Mutating a minibinder against a Hyphomicrobiales lipoprotein

The target was a lipoprotein from Hyphomicrobiales, or possibly one domain of it.

Target sequence: MTLAKGPLFLLVLTALALTSCQSDDKPPQPRFTSDASGSQVGKASQREGQYFIEFRSRYALTYGHTYAVFGRLNKAGGMINPQVAGLAPASADAAPYVLGHFIPVPATTGATDGDLEEAYRSASWRILLTEAEYNKTVAFIRQLQAKSKLWQATVDNCNNFVGEIAGSMGYKTPSIWLRPQEFITKLREMNT

Starting minibinder: SKKEKLKKLFKKAKKIHNKEMKRLDEKEEEKGEPLKEEDIVEVYEEFFKEREKVREEILKVLKN

All structures and changes in binding described here came from computational prediction, and none was measured.

The first candidate carried R55→H, in the binder's second helix, and was predicted to bind far more weakly than the starting design. The arginine had rested against target F102 and hydrogen-bonded to its backbone. With histidine, the binder could not be placed reliably on the target. Histidine is shorter and mostly uncharged, so it probably could not reproduce that bond. The starting design remained the baseline, the best design so far.

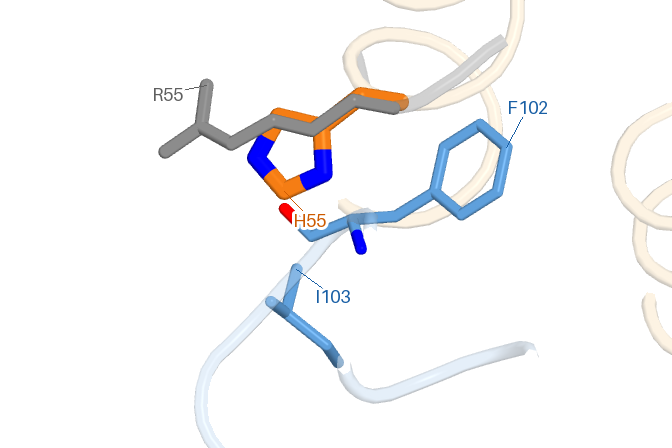
R55→H overlaid on the earlier pose, with the old side chain in gray, the new one in orange, and target F102 and I103 in blue. The close-ups each come from a single predicted structure, whose polar contacts are dashed; the discussion ignores those that don't recur across predictions.

L35→V, in the loop between the binder's helices, underperformed badly in silico and was dropped. The leucine had only grazed target L178 and E182, yet the variant had no dependable binding position. Such light contacts do not explain the loss, although a residue branched close to the backbone, like valine, might have altered the loop's shape.

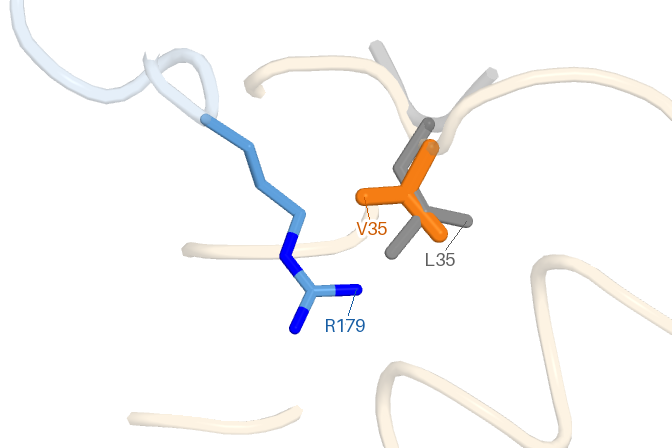
L35→V overlaid on the earlier pose, near target R179.

With F10→Y in the first helix, the binder was predicted to bind more tightly. The phenylalanine had touched target L16 and L99, whereas the tyrosine lay against A95, V98 and L99 of a target helix. Elsewhere, binder I58 gained contact with target I103, and binder M21 lost target Y63. Tyrosine keeps the aromatic ring and adds a hydroxyl, but no new hydrogen bond appeared, so the gain may have come from better seating of the ring. This candidate became the baseline.

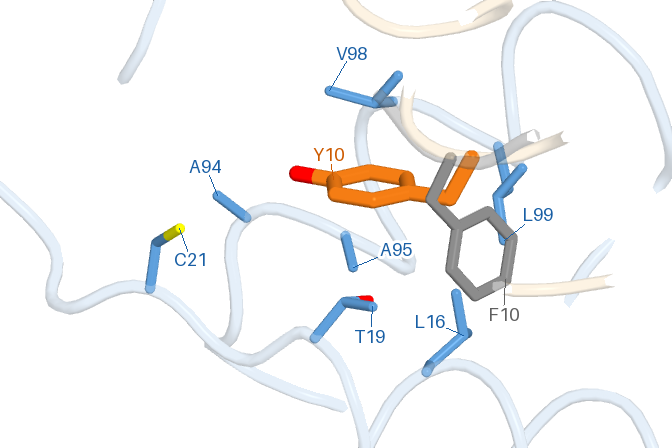
F10→Y among target residues including L16, A95, V98 and L99.

At the same position, Y10→H was predicted to bind much more weakly. The tyrosine's fit against target A95, V98 and L99 gave way to an uncertain complex. Those target side chains are all nonpolar, and histidine's smaller, more polar ring was probably a poor cover for them. Y10 stayed.

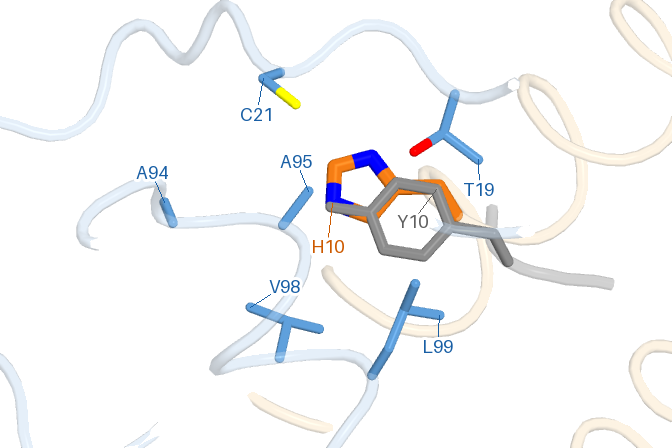
Y10→H beside target A95, V98 and L99.

The next candidate combined Y10→F with Y44→F in the second helix, and it fell far below the baseline in silico. Binder Y10 had covered target A95, V98 and L99, and Y44 had lain against target T154 and W177. With both hydroxyls removed, no reliable arrangement emerged. Since the starting design had formed a defined interface with F10, suspicion fell partly on position 44, although no hydrogen bond from Y44 had been seen. Neither mutation was kept.

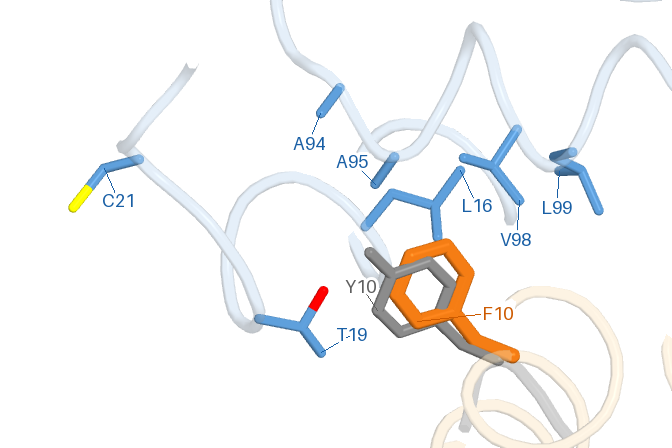
Y10→F, one of the paired mutations, near target L16, A95, V98 and L99.

Predicted binding weakened sharply with R51→H, in the second helix. The arginine had leaned on target F102, and the histidine variant could not be docked with confidence. A long, positively charged side chain can lie along an aromatic ring, and histidine probably lacked the reach or charge to do the same here. The baseline kept R51.

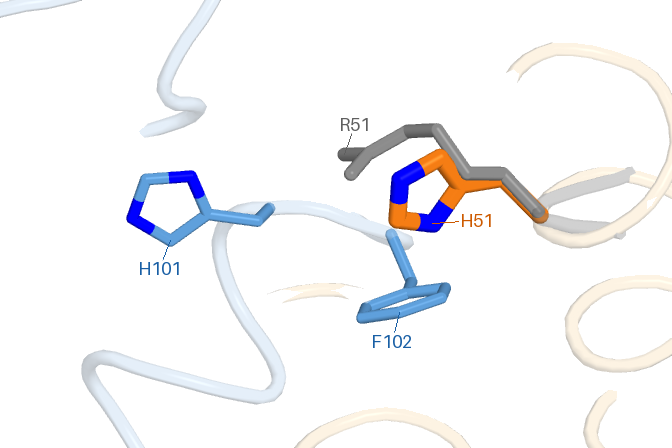
R51→H overlaid on the earlier pose, beside target H101 and F102.

H17→F, in the first helix, outperformed the baseline in silico. The histidine had hydrogen-bonded to target T62 while touching Y97, V98 and H101. Phenylalanine gave up the bond but kept the other contacts, and binder M21 moved from target T62 to Y63. A hydrophobic ring apparently suited this largely aromatic and nonpolar patch well enough to outweigh the lost bond. The new baseline carried Y10 and F17.

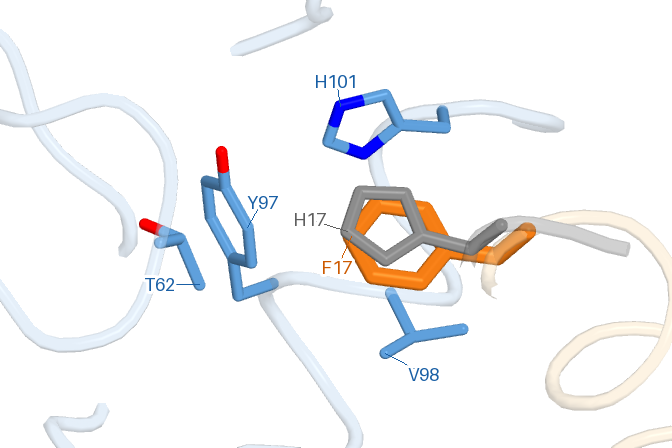
H17→F with target T62, Y97, V98 and H101.

The candidate with R51→V was predicted to bind far more weakly and was discarded. Valine still touched target F102, as arginine had, although binder M21 lost its contact with target Y63. Merely touching F102 therefore seemed insufficient. As with histidine, the likely deficit was length or positive charge, and valine is also less favorable in a helix.

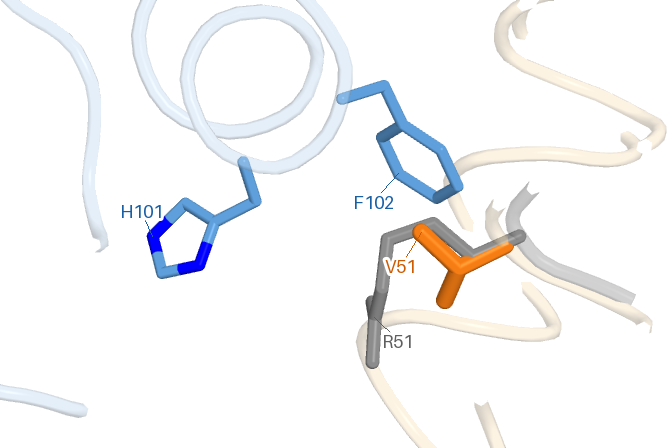
R51→V next to target H101 and F102.

Together, P34→R in the loop and E37→V in the second helix underperformed in silico. The proline had touched target F32 and E182, while the arginine kept only E182 and formed a salt bridge with it. The glutamate had hydrogen-bonded to target S175 and touched W177, whereas valine sat against S175 and L178 without that bond. The new salt bridge may not have repaid the loss of the bond or of proline's rigidity, but the two mutations could not be judged separately. Both were dropped.

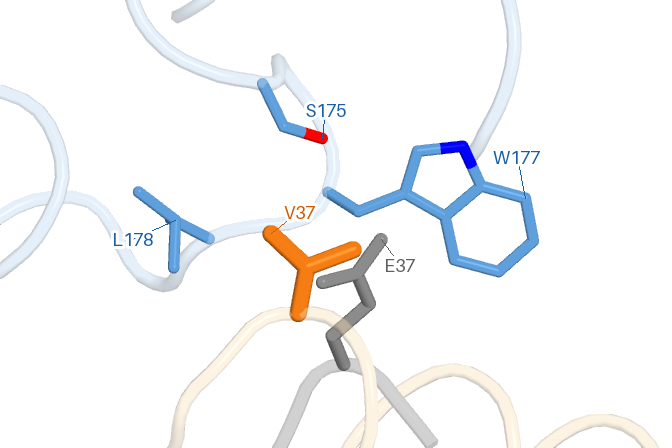
E37→V, one of the paired mutations, with target S175, W177 and L178.

Pairing I16→V in the first helix with E37→L gave a candidate predicted to bind much more weakly. Valine preserved the isoleucine's contact with target F102, which binder F17 now also reached. Leucine still touched target S175 but lost the glutamate's hydrogen bond and its contact with W177. Both nonpolar replacements of E37 had now accompanied a decline, suggesting that its bond mattered, though neither was tested alone. The baseline stood.

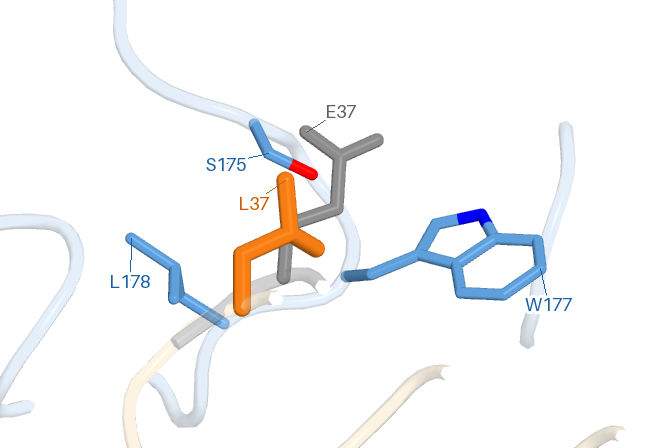
E37→L, one of the paired mutations, beside target S175, W177 and L178.

Y44→W left predicted binding essentially unchanged. The tyrosine had touched target T154 and W177, and tryptophan retained only T154. Unlike phenylalanine, both tyrosine and tryptophan carry a polar group on a large aromatic side chain, which might be what this position favored. With nothing gained, Y44 was retained.

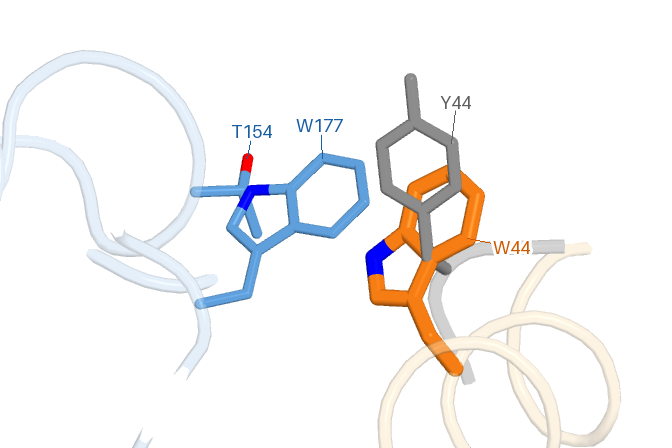
Y44→W with target T154 and W177.

A candidate with V41→E and E52→D, both in the second helix, was predicted to bind more tightly. Glutamate at 41 touched target W177, as valine had, and position 52 had no consistent target contact before or after. Around them, binder F47 gained contact with target F102, binder F48 met target T154 and W177, and binder E37 lost W177. Glutamate favors a helix more than valine does and can lay its methylene groups against a ring, so the helix may have settled differently. Neither mutation could be credited alone, and both entered the baseline.

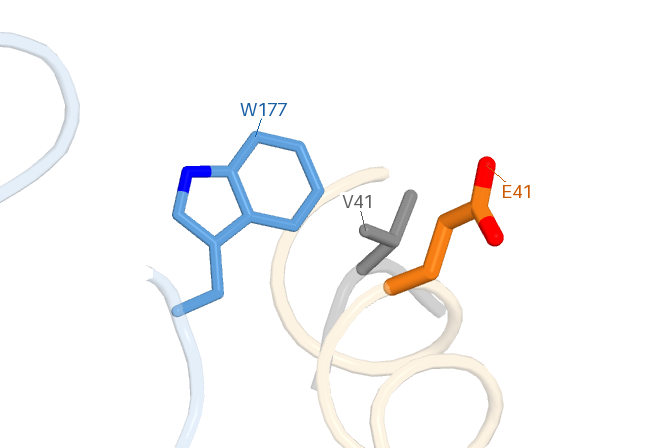
V41→E, one of the paired mutations, against target W177.

The candidate with R51→K performed about as well as the baseline in silico. In this baseline, the arginine touched target H101 and F102 and hydrogen-bonded to T154. Lysine stayed on F102 and bonded instead to the backbone of H101, while binder F47 and F48 lost their target contacts. Set beside histidine and valine, lysine supported the inference that position 51 needed a long, positively charged side chain. It offered no advantage, so R51 stayed.

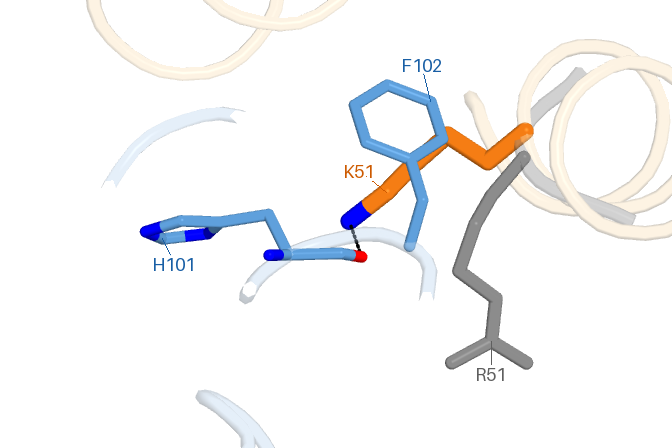
R51→K near target H101 and F102, with the old binder overlaid on the new pose.

K36→Y, in the loop, was predicted to bind more weakly and was not adopted. The lysine had only brushed target L178, and the tyrosine made similarly faint contact with L178 and K186. Binder M21 gained a backbone hydrogen bond to target Y63, while binder F47 and F48 disengaged. Because those same rings had disengaged without penalty in the R51→K candidate, the contacts gave no clear reason for the decline.

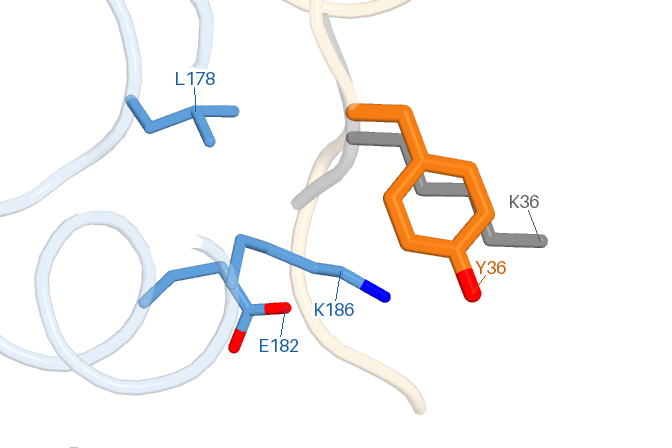
K36→Y near target L178, E182 and K186.

The combination of I40→V and L62→M, both in the second helix, underperformed the baseline in silico. The isoleucine had spanned target W177 and L178, but the shorter valine reached only W177. Methionine made fuller contact with target I103 than leucine had. Binder R51 also gained a hydrogen bond to the backbone of target H101, and binder F47 and F48 again lost their contacts. Thinner hydrophobic cover of L178 was a plausible cause, though the pairing left it unproven. Neither mutation was carried forward.

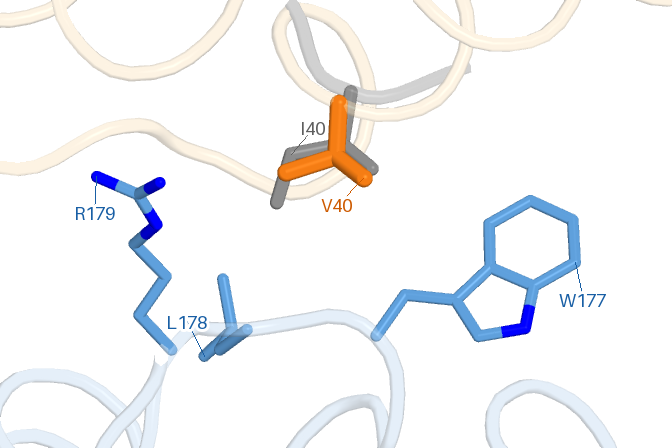
I40→V, one of the paired mutations, with target W177, L178 and R179.

When F47→L was joined with R55→E in the second helix, the binder was predicted to bind far more weakly. Both original residues had touched target F102, with R55 also bonding to its backbone, and the variant had no trustworthy placement. Glutamate reverses the charge and cannot donate a hydrogen bond to a backbone carbonyl. That would fit the earlier loss with histidine at 55, although removing the F47 ring may have contributed. The baseline was unchanged.

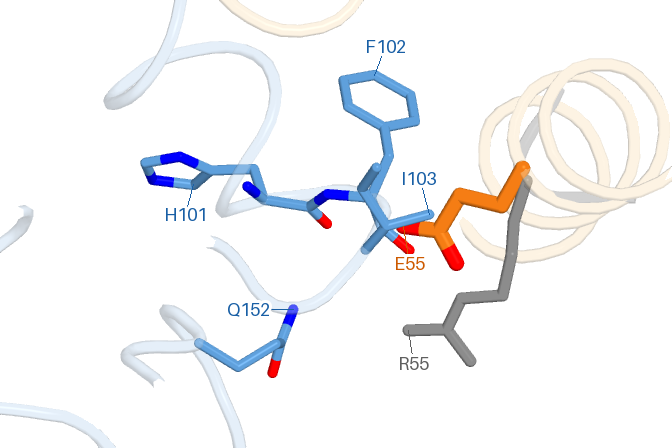
R55→E, one of the paired mutations, overlaid on the earlier pose near target H101, F102, I103 and Q152.

D25→N with E28→R, both in the first helix, underperformed by a wide margin in silico. Each of the original acidic residues had formed a salt bridge with target R179, and without them the position of the binder became uncertain. One mutation removed a negative charge and the other put a positive charge near the target arginine, probably turning attraction into repulsion. Their separate costs were unknown, and both were rejected.

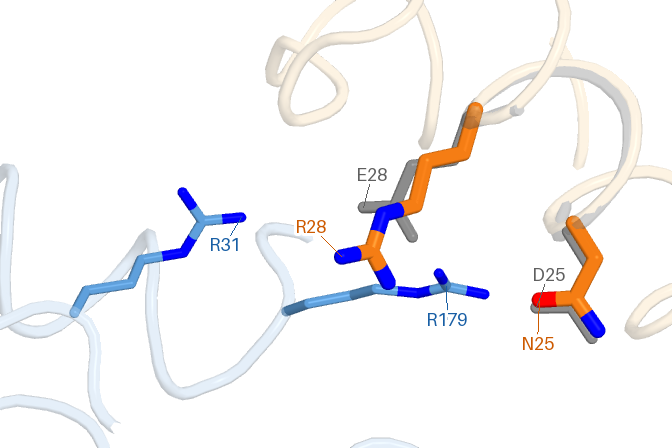
D25→N and E28→R overlaid on the earlier pose, near target R31 and R179.

The candidate carrying L24→Y in the first helix and R55→F was predicted to bind much more weakly. The leucine had touched target Y63, whereas tyrosine lay against R179. Phenylalanine at 55 met target I103, giving up the arginine's contact and backbone bond with F102. Binder E37 gained contacts with target P174 and L178 and a bond to the S175 backbone, while binder E41 lost target W177 and binder L59 lost target I103. Every replacement of R55 had accompanied a large decline, which again pointed to its hydrogen bond, though L24→Y could have shared the blame. Neither was kept.

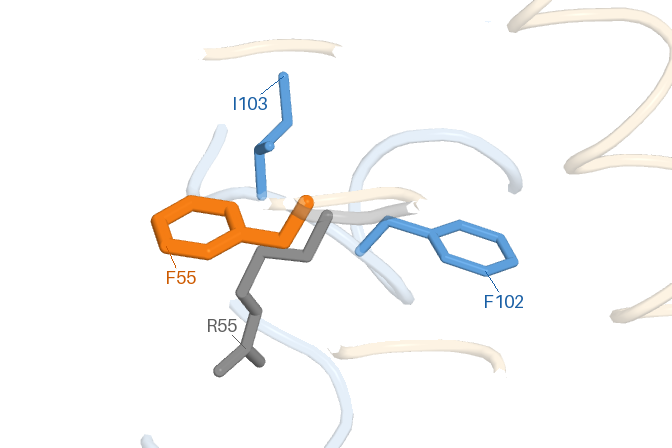
R55→F, one of the paired mutations, near target F102 and I103, with the old binder overlaid on the new pose.

The best design overall carried F10→Y, H17→F, V41→E and E52→D. It was predicted to bind far more tightly than the starting design, with a confidently modelled interface.

Final sequence: SKKEKLKKLYKKAKKIFNKEMKRLDEKEEEKGEPLKEEDIEEVYEEFFKERDKVREEILKVLKN

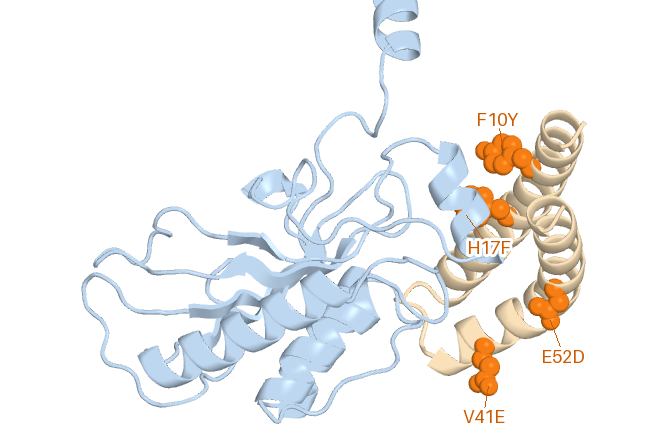
The final complex, with the target in pale blue, the binder in pale orange, and the side chains that differ from the start as orange spheres.

Against this target, the predictions favored aromatic residues on the binder's first helix, with tyrosine at 10 over target A95, V98 and L99, and phenylalanine at 17 against target Y97, V98 and H101. Target F102 was a hub, surrounded by binder A13, I16, F47, R51, V54 and R55, with binder I58 and L59 covering the neighboring target I103. Here the predictions favored arginine or lysine at 51, and arginine at 55 for its bond to the target backbone.

Around target T154, W177 and L178, they favored tyrosine or tryptophan at binder position 44, while the support for I40 and for E41 with D52 came only from paired mutations. The same caution applied to keeping binder E37 bonded to target S175, and the acidic binder residues D25 and E28 facing target R179. The predictions disfavored histidine at 10, 51 or 55, valine at 51, and removal of that acidic pair. They also disfavored valine at 35 and tyrosine at 36, even though these loop positions hardly met the target.